# Swapping side chains on a minibinder for an Acaryochloris response regulator

The target, a response regulator receiver protein from Acaryochloris: MANILIFEDDLILAESWHKTLSAQGHQVEHTTNVDTAMSKIYEGYLDIAFIDIFIQKNNQESLRGGILLISKINMLSLGYKPWLIAISGRSHDPSCSVLEIAKTVGADEYLKKPIDLEELIAAVERVTSAQVKEQ

The starting minibinder, 66 residues long: DEEDEFLIVLKIIVIIVEFLLKNKVQSKEELKKEVRSIMKDSKLSDPVAKEIMDFVDELYDVYSRQ

The site is largely hydrophobic. The binder's first helix lies against target Phe54, Leu63, Met75, Ile101, Thr104 and Val105. Its third helix covers target Ile67, Leu68, Met75 and Leu76, with polar links to Ser62, Arg64 and Lys72.

All structures and binding effects here are computed predictions, not measurements. Each mutant carries swaps in the working design, the best binder so far.

## Leucine 10 to arginine, leucine 21 to glutamate, phenylalanine 55 to histidine

Is the binder predicted to bind better or worse after these swaps?

Result: Much worse, apparently. In the starting design, binder Leu10 rests on target Ile101, Leu21 on Met75, and Phe55 on Ile67 and Leu68. The mutant has no reliable placement, plausibly because charged or polar groups replace hydrophobic ones across the interface.

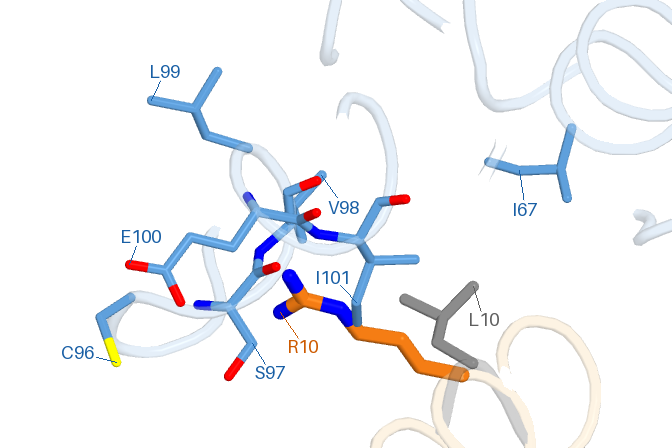
Leucine 10 to arginine, overlaid on the earlier pose, with the old side chain gray, the new one orange and target residues, including Val98 and Ile101, blue. Throughout, dashed lines are the polar contacts of just the one model drawn; the text follows the consensus of the predictions, so the two can differ.

## Lysine 11 to isoleucine, leucine 20 to glutamate, leucine 21 to glutamate

Is this mutant expected to bind less or more avidly than the working design?

Result: Far less avidly. Binder Lys11 only grazes target Ile101, but both leucines lie against target Met75. No convincing complex emerges. Burying carboxylates beside a methionine would strip away their water with little compensation, a likely cause.

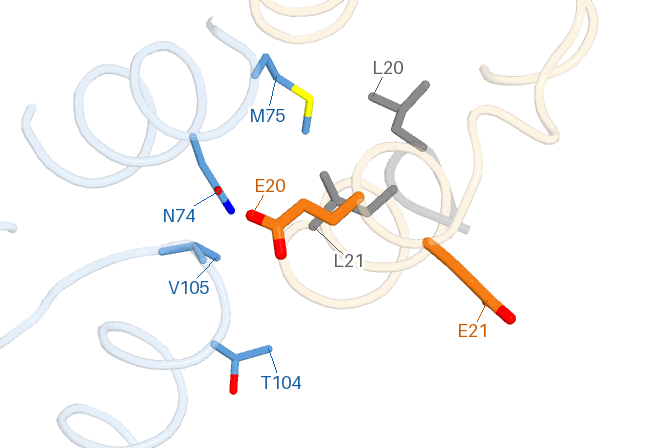
Leucines 20 and 21 to glutamate, overlaid on the earlier pose near target Asn74 and Met75.

## Leucine 7 to isoleucine, leucine 20 to phenylalanine, glutamate 51 to lysine

Could you say whether these swaps favor predicted binding?

Result: No, they are highly unfavorable. Binder Glu51 originally hydrogen-bonds to target Ser62 and the Leu63 backbone, while binder Leu7 brushes Ser97 and Leu20 meets Met75. Lysine cannot accept hydrogen bonds as glutamate does, and phenylalanine may crowd its neighbors, but the mutant's position is too uncertain to separate these effects.

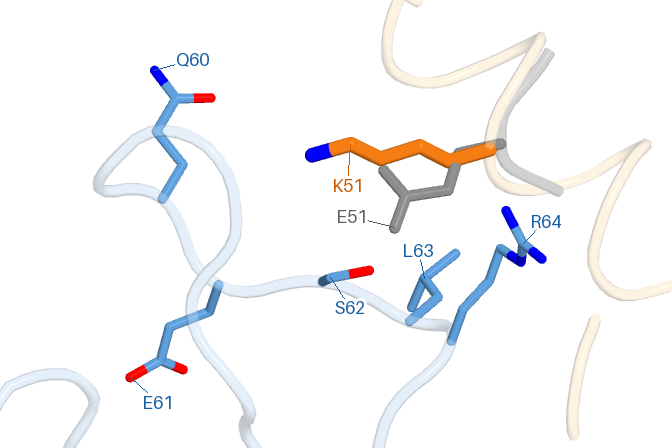
Glutamate 51 to lysine, overlaid on the earlier pose near target Ser62, Leu63 and Arg64.

## Isoleucine 13 to threonine, phenylalanine 55 to isoleucine, glutamate 58 to lysine

A quick check on modelled binding: gain, loss or wash?

Result: A large loss, with no dependable docking. The swaps shrink binder Ile13, which touches target Leu63, and binder Phe55, which covers Ile67 and Leu68. They also reverse the charge of binder Glu58, so its salt bridges to target Arg64 and Lys72 may give way to repulsion.

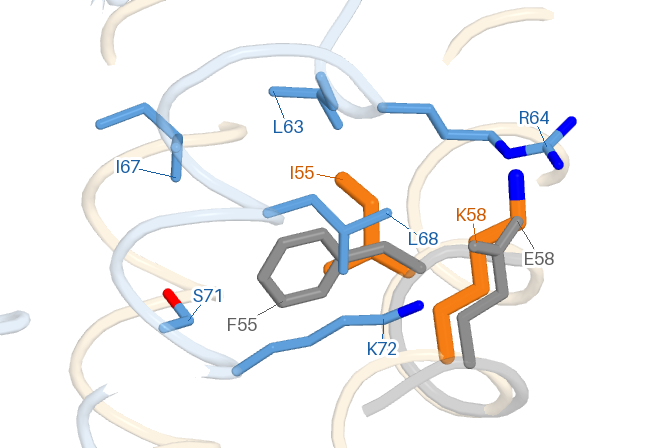
Phenylalanine 55 to isoleucine and glutamate 58 to lysine, overlaid on the earlier pose near target Arg64, Leu68 and Lys72.

## Phenylalanine 6 to leucine, leucine 59 to methionine, valine 62 to glutamine

Should we expect binding to stay intact or change?

Result: Change, much for the worse. Binder Phe6 sits on target Phe54, Leu59 on Ser71, Lys72 and Met75, and Val62 on Lys72 and Leu76. The mutant finds no clear seat. Polar glutamine may suit that patch poorly, though any of the swaps could be responsible.

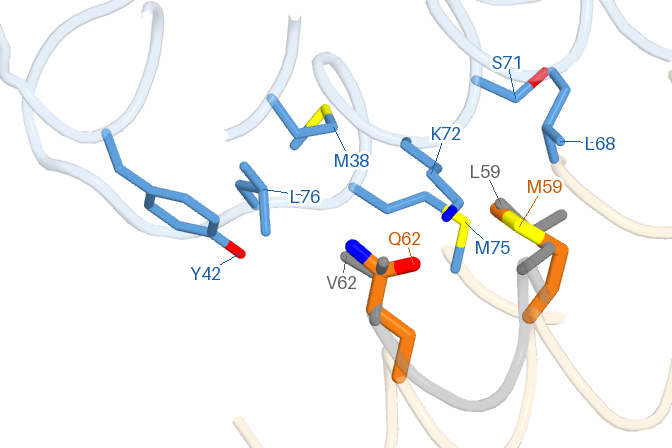
Leucine 59 to methionine and valine 62 to glutamine, with target Lys72, Met75 and Leu76.

## Leucine 7 to asparagine, phenylalanine 55 to tryptophan, leucine 59 to phenylalanine

Should this mutant be considered a predicted downgrade?

Result: Yes, a severe one, leaving the binding geometry unresolved. Binder Phe55 and Leu59 both face the target helix bearing Leu68 and Ser71, so enlarging them together may overfill the space. Asparagine also puts a polar group where binder Leu7 skims target Ser97.

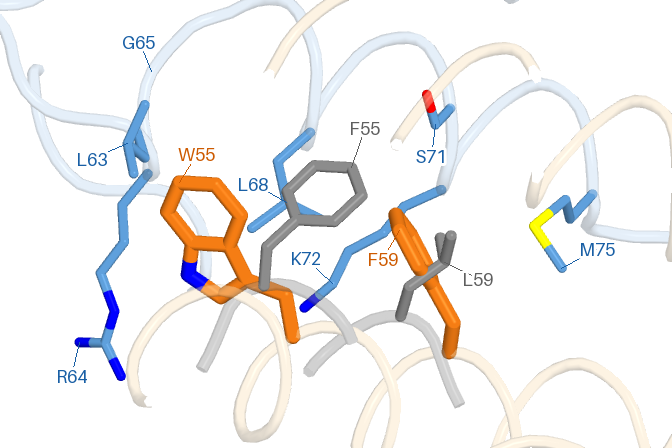
Leucine 59 to phenylalanine and phenylalanine 55 to tryptophan, with target Leu68, Ser71 and Met75.

## Glutamate 18 to histidine, leucine 20 to isoleucine, phenylalanine 55 to leucine

Would computed binding be better or worse after these swaps?

Result: Far worse, so the starting binder remains the working design. Its Glu18 meets target Thr104, Leu20 meets Met75, and Phe55 meets Ile67 and Leu68. The mutant cannot be placed with confidence. Two swaps stay hydrophobic, hinting that shape matters too, although histidine could equally be at fault.

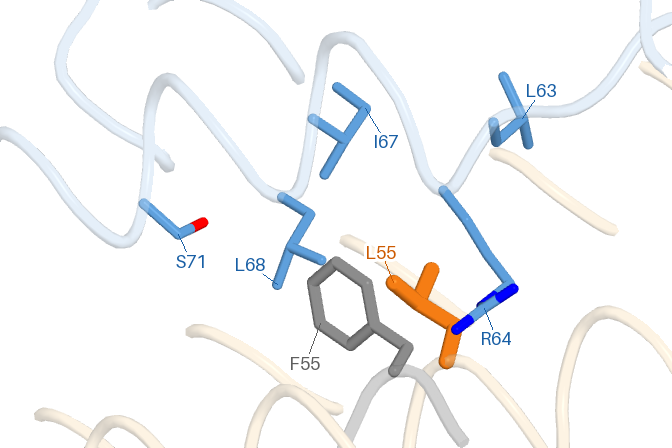
Phenylalanine 55 to leucine, with target Leu63, Ile67 and Leu68.

## Glutamate 2 to tyrosine, phenylalanine 6 to methionine, valine 62 to tryptophan

Is this mutant predicted to bind less or more avidly?

Result: More avidly, and it becomes the working design. Binder Glu2 has no lasting partner, whereas Tyr2 hydrogen-bonds to target Glu61 and Arg90 and leans on the latter. Binder Met6 keeps the contact with target Phe54. Binder Trp62 retains target Lys72 and Leu76 and adds Met75.

Elsewhere, binder Asp54 gains target Arg64, while binder Val14, Val17 and Glu18 lose Ile101, Val105 and Thr104, respectively. The new aromatic rings plausibly help by extending both ends of the interface, but neither is tested alone.

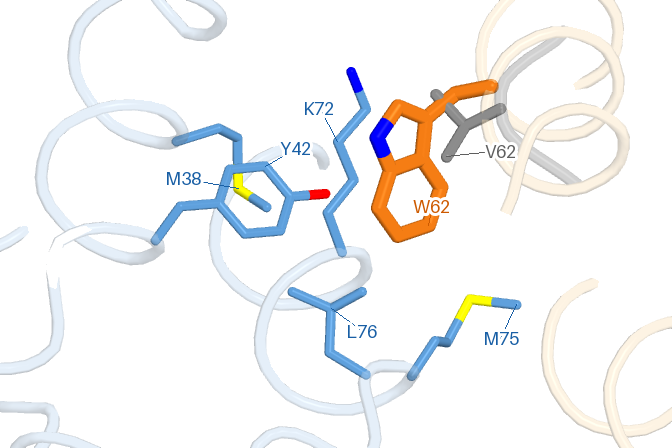
Valine 62 to tryptophan, with the old binder overlaid on the new pose near target Lys72, Met75 and Leu76.

## Valine 14 to isoleucine, phenylalanine 55 to histidine, tyrosine 63 to serine

For predicted affinity, is this a gain, a loss or a wash?

Result: A heavy loss, without a trustworthy pose. In the working design, Phe55 nestles among target Leu63, Arg64, Ile67 and Leu68, where the smaller, more polar histidine probably fits poorly. Altering binder Val14 beside target Thr104, or binder Tyr63 beside Met75, may contribute.

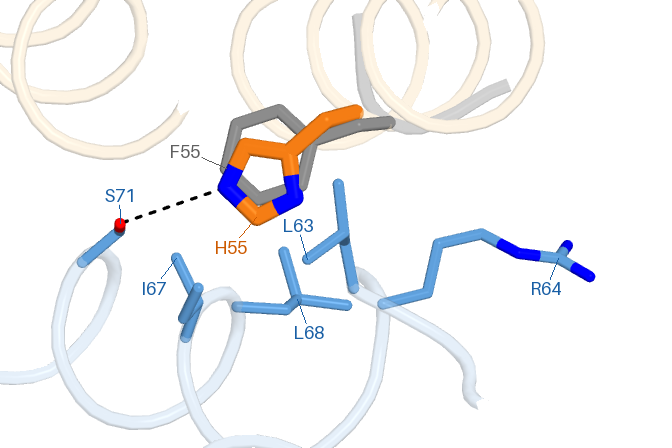
Phenylalanine 55 to histidine, with target Leu63, Arg64, Ile67 and Leu68.

## Leucine 21 to alanine, phenylalanine 55 to tyrosine, glutamate 58 to phenylalanine

Should we expect these swaps to preserve binding or alter it?

Result: Alter it, sharply for the worse. Alanine shortens binder Leu21, a partner of target Met75, and phenylalanine cannot keep binder Glu58's salt bridge to target Arg64. Tyrosine adds a hydroxyl to the ring facing target Leu68. With no credible complex, the blame cannot be divided.

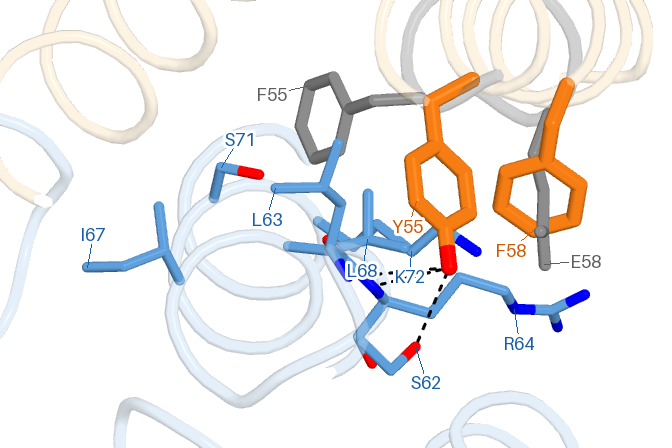
Phenylalanine 55 to tyrosine and glutamate 58 to phenylalanine, with target Arg64, Leu68 and Lys72.

## Lysine 11 to arginine, glutamate 51 to aspartate, tyrosine 63 to threonine

Does this mutant count as a downgrade in modelled binding?

Result: Yes, a downgrade. Binder Asp51 keeps the hydrogen bond to the target Leu63 backbone and adds one to Ser62. Binder Thr63 still meets target Met75, and Arg11 grazes target Ile101, where lysine has no steady contact. These contacts do not explain the decline.

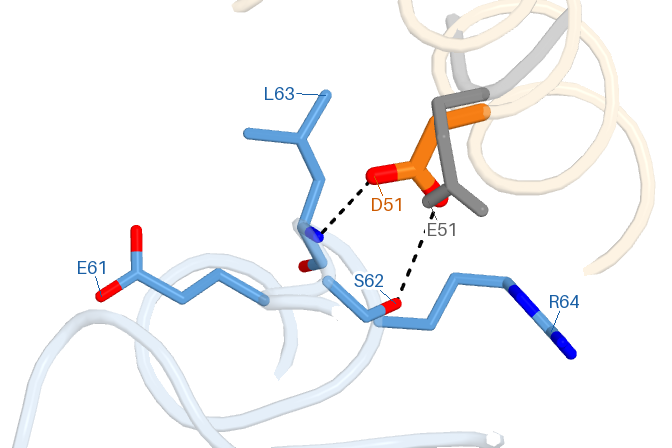
Glutamate 51 to aspartate, with target Ser62 and Leu63.

## Tyrosine 2 to asparagine, valine 17 to serine, isoleucine 52 to glutamine

Is the binder predicted to bind better or worse this way?

Result: Much worse. Binder Asn2 loses tyrosine's links to target Glu61 and Arg90. Binder Ser17 trades contact with target Met75 for a hydrogen bond to Ser71, and binder Gln52 bonds to target Arg64 instead of brushing Leu63. Binder Glu51 also lets go of target Leu63. The new hydrogen bonds apparently fail to repay these losses.

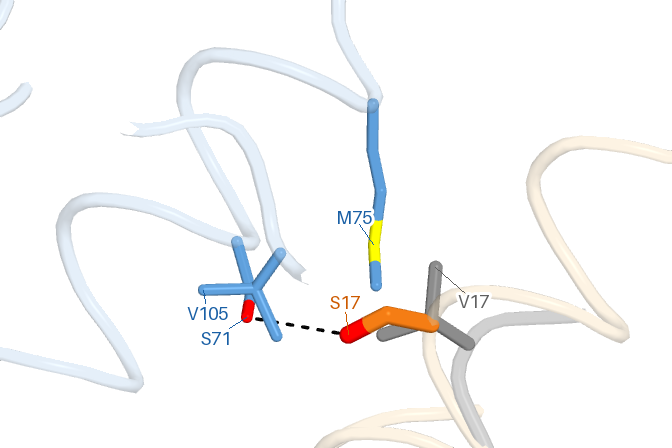
Valine 17 to serine, with target Ser71, Met75 and Val105.

## Methionine 6 to glutamine, isoleucine 13 to tryptophan, leucine 20 to serine

Would you expect less or more avid binding from this mutant?

Result: Far less avid, with no well-defined complex. Binder Met6 and Leu20 cover target Phe54 and Met75, and both become polar. Binder Ile13 fits against target Leu63 and Ile67, where tryptophan may be too bulky.

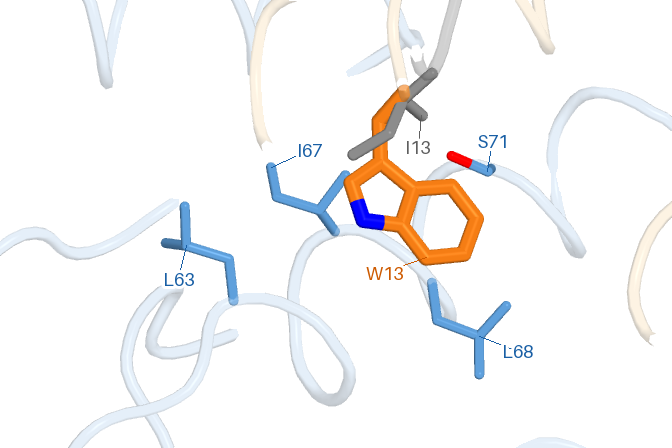
Isoleucine 13 to tryptophan, with target Leu63, Ile67 and Leu68.

## Glutamate 3 to tyrosine, phenylalanine 55 to isoleucine, glutamine 66 to phenylalanine

Are these swaps favorable for computed binding?

Result: No, unfavorable. Binder Ile55 reaches only target Leu63, giving up Arg64, Ile67 and Leu68. Binder position 3 moves from target His92 to Arg90, and position 66 exchanges a hydrogen bond to target Tyr42 for contact with Leu76. The first helix gains some packing, but binder Glu51 loses its bond to the target backbone. A looser third helix is a reasonable explanation.

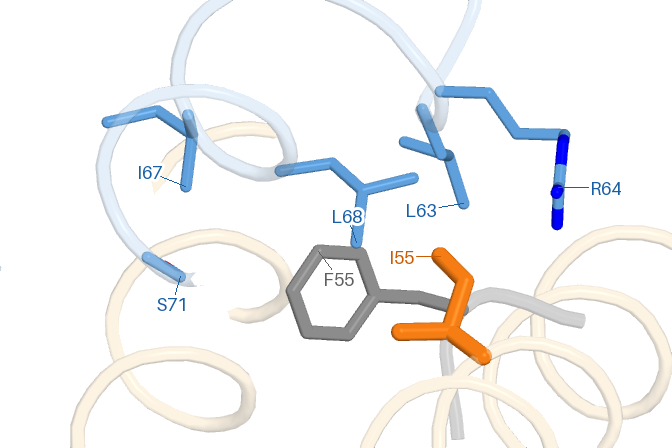
Phenylalanine 55 to isoleucine, with target Leu63, Ile67 and Leu68.

## Isoleucine 52 to leucine, aspartate 54 to asparagine, phenylalanine 55 to tyrosine

What is the prediction here: gain, loss or wash?

Result: A wash, and the swaps are not kept. Binder Tyr55 holds on to target Leu63 and Leu68, leaves Arg64 and Ile67, and hydrogen-bonds to Ser71. Binder Leu52 meets target Leu63 more fully, and Asn54 stays against target Arg64, whose salt bridge passes from binder Glu58 to Glu51. Tyrosine seems tolerable here, which casts suspicion on its earlier companions, binder Ala21 and Phe58.

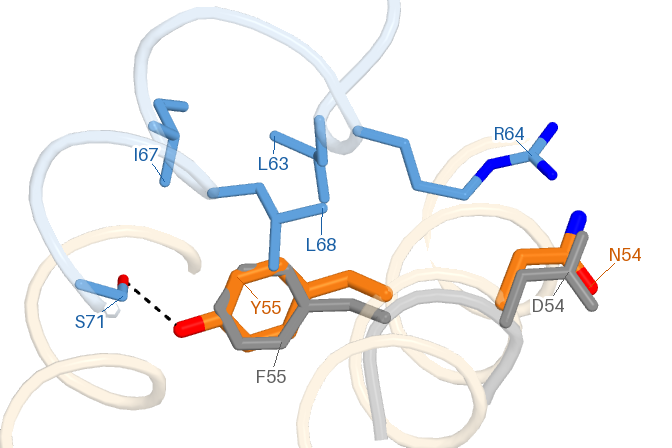
Phenylalanine 55 to tyrosine and aspartate 54 to asparagine, with target Arg64, Leu68 and Ser71.

## Aspartate 1 to serine, valine 9 to alanine, valine 14 to alanine

Should we expect binding to stay intact or change?

Result: Change, greatly for the better, making this the working design. Binder position 1 has no stable contact before or after. Binder Ala9 still meets target Leu63, while Ala14 only skims target Ile101, Thr104 and Val105, where valine presses on Thr104.

Binder Tyr2 now lies against target Gln60 and Glu61, shifting its hydrogen bond to the Glu61 backbone, and binder Tyr63 leaves target Met75. Smaller side chains may let the first helix settle more snugly, though no single swap can be credited.

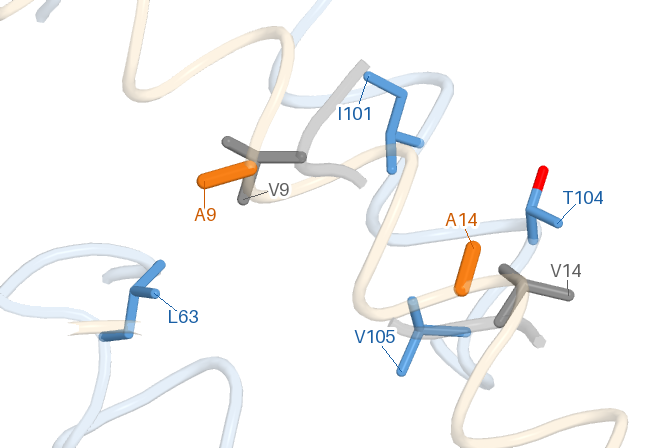
Valines 14 and 9 to alanine, with target Leu63, Ile101, Thr104 and Val105.

## Isoleucine 13 to alanine, glutamate 51 to methionine, leucine 59 to valine

Should this mutant be considered a predicted downgrade from the working design?

Result: Yes, a downgrade. Binder Ala13 loses target Ile67 and scarcely reaches Leu63. Binder Met51 touches target Ser62 and Leu63 without glutamate's hydrogen bonds, and binder Val59 keeps target Met75 but loses Leu68. New contacts, such as binder Trp62 against target Tyr42, seem insufficient to compensate.

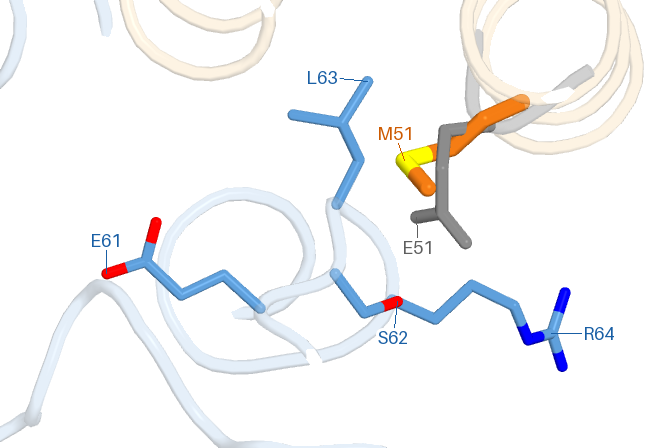
Glutamate 51 to methionine, with target Ser62 and Leu63.

## What this target wants from a binder

The best design overall: SYEDEMLIALKIIAIIVEFLLKNKVQSKEELKKEVRSIMKDSKLSDPVAKEIMDFVDELYDWYSRQ

It is predicted to bind far better than the start, and carries aspartate 1 to serine, glutamate 2 to tyrosine, phenylalanine 6 to methionine, valines 9 and 14 to alanine, and valine 62 to tryptophan.

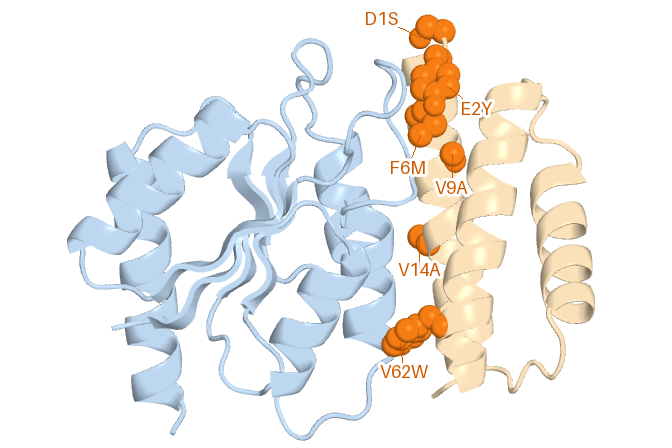
The final complex, with the target pale blue, the binder pale orange and side chains that differ from the start as orange spheres.

The predictions favor a hydrophobic core. Binder Met6, Leu10 and Ile13 cover the target patch of Phe54, Leu63, Ile67 and Ile101, while binder Val17, Leu20, Leu21 and Leu59 surround target Met75. Binder position 55 suits phenylalanine, or perhaps tyrosine, against target Leu63 and Leu68.

Around that core, they favor aromatic rings at binder positions 2 and 62, small side chains at 9 and 14, and glutamate at 51, bonding to target Ser62 and the Leu63 backbone.

Because the swaps come in groups, each preference is an inference. With that caution, the predictions argue against charged or polar replacements for the core's aliphatic residues, big size changes at binder position 13, histidine, tryptophan or aliphatic residues at 55, and positive charge at 51 or 58, near target Arg64 and Lys72.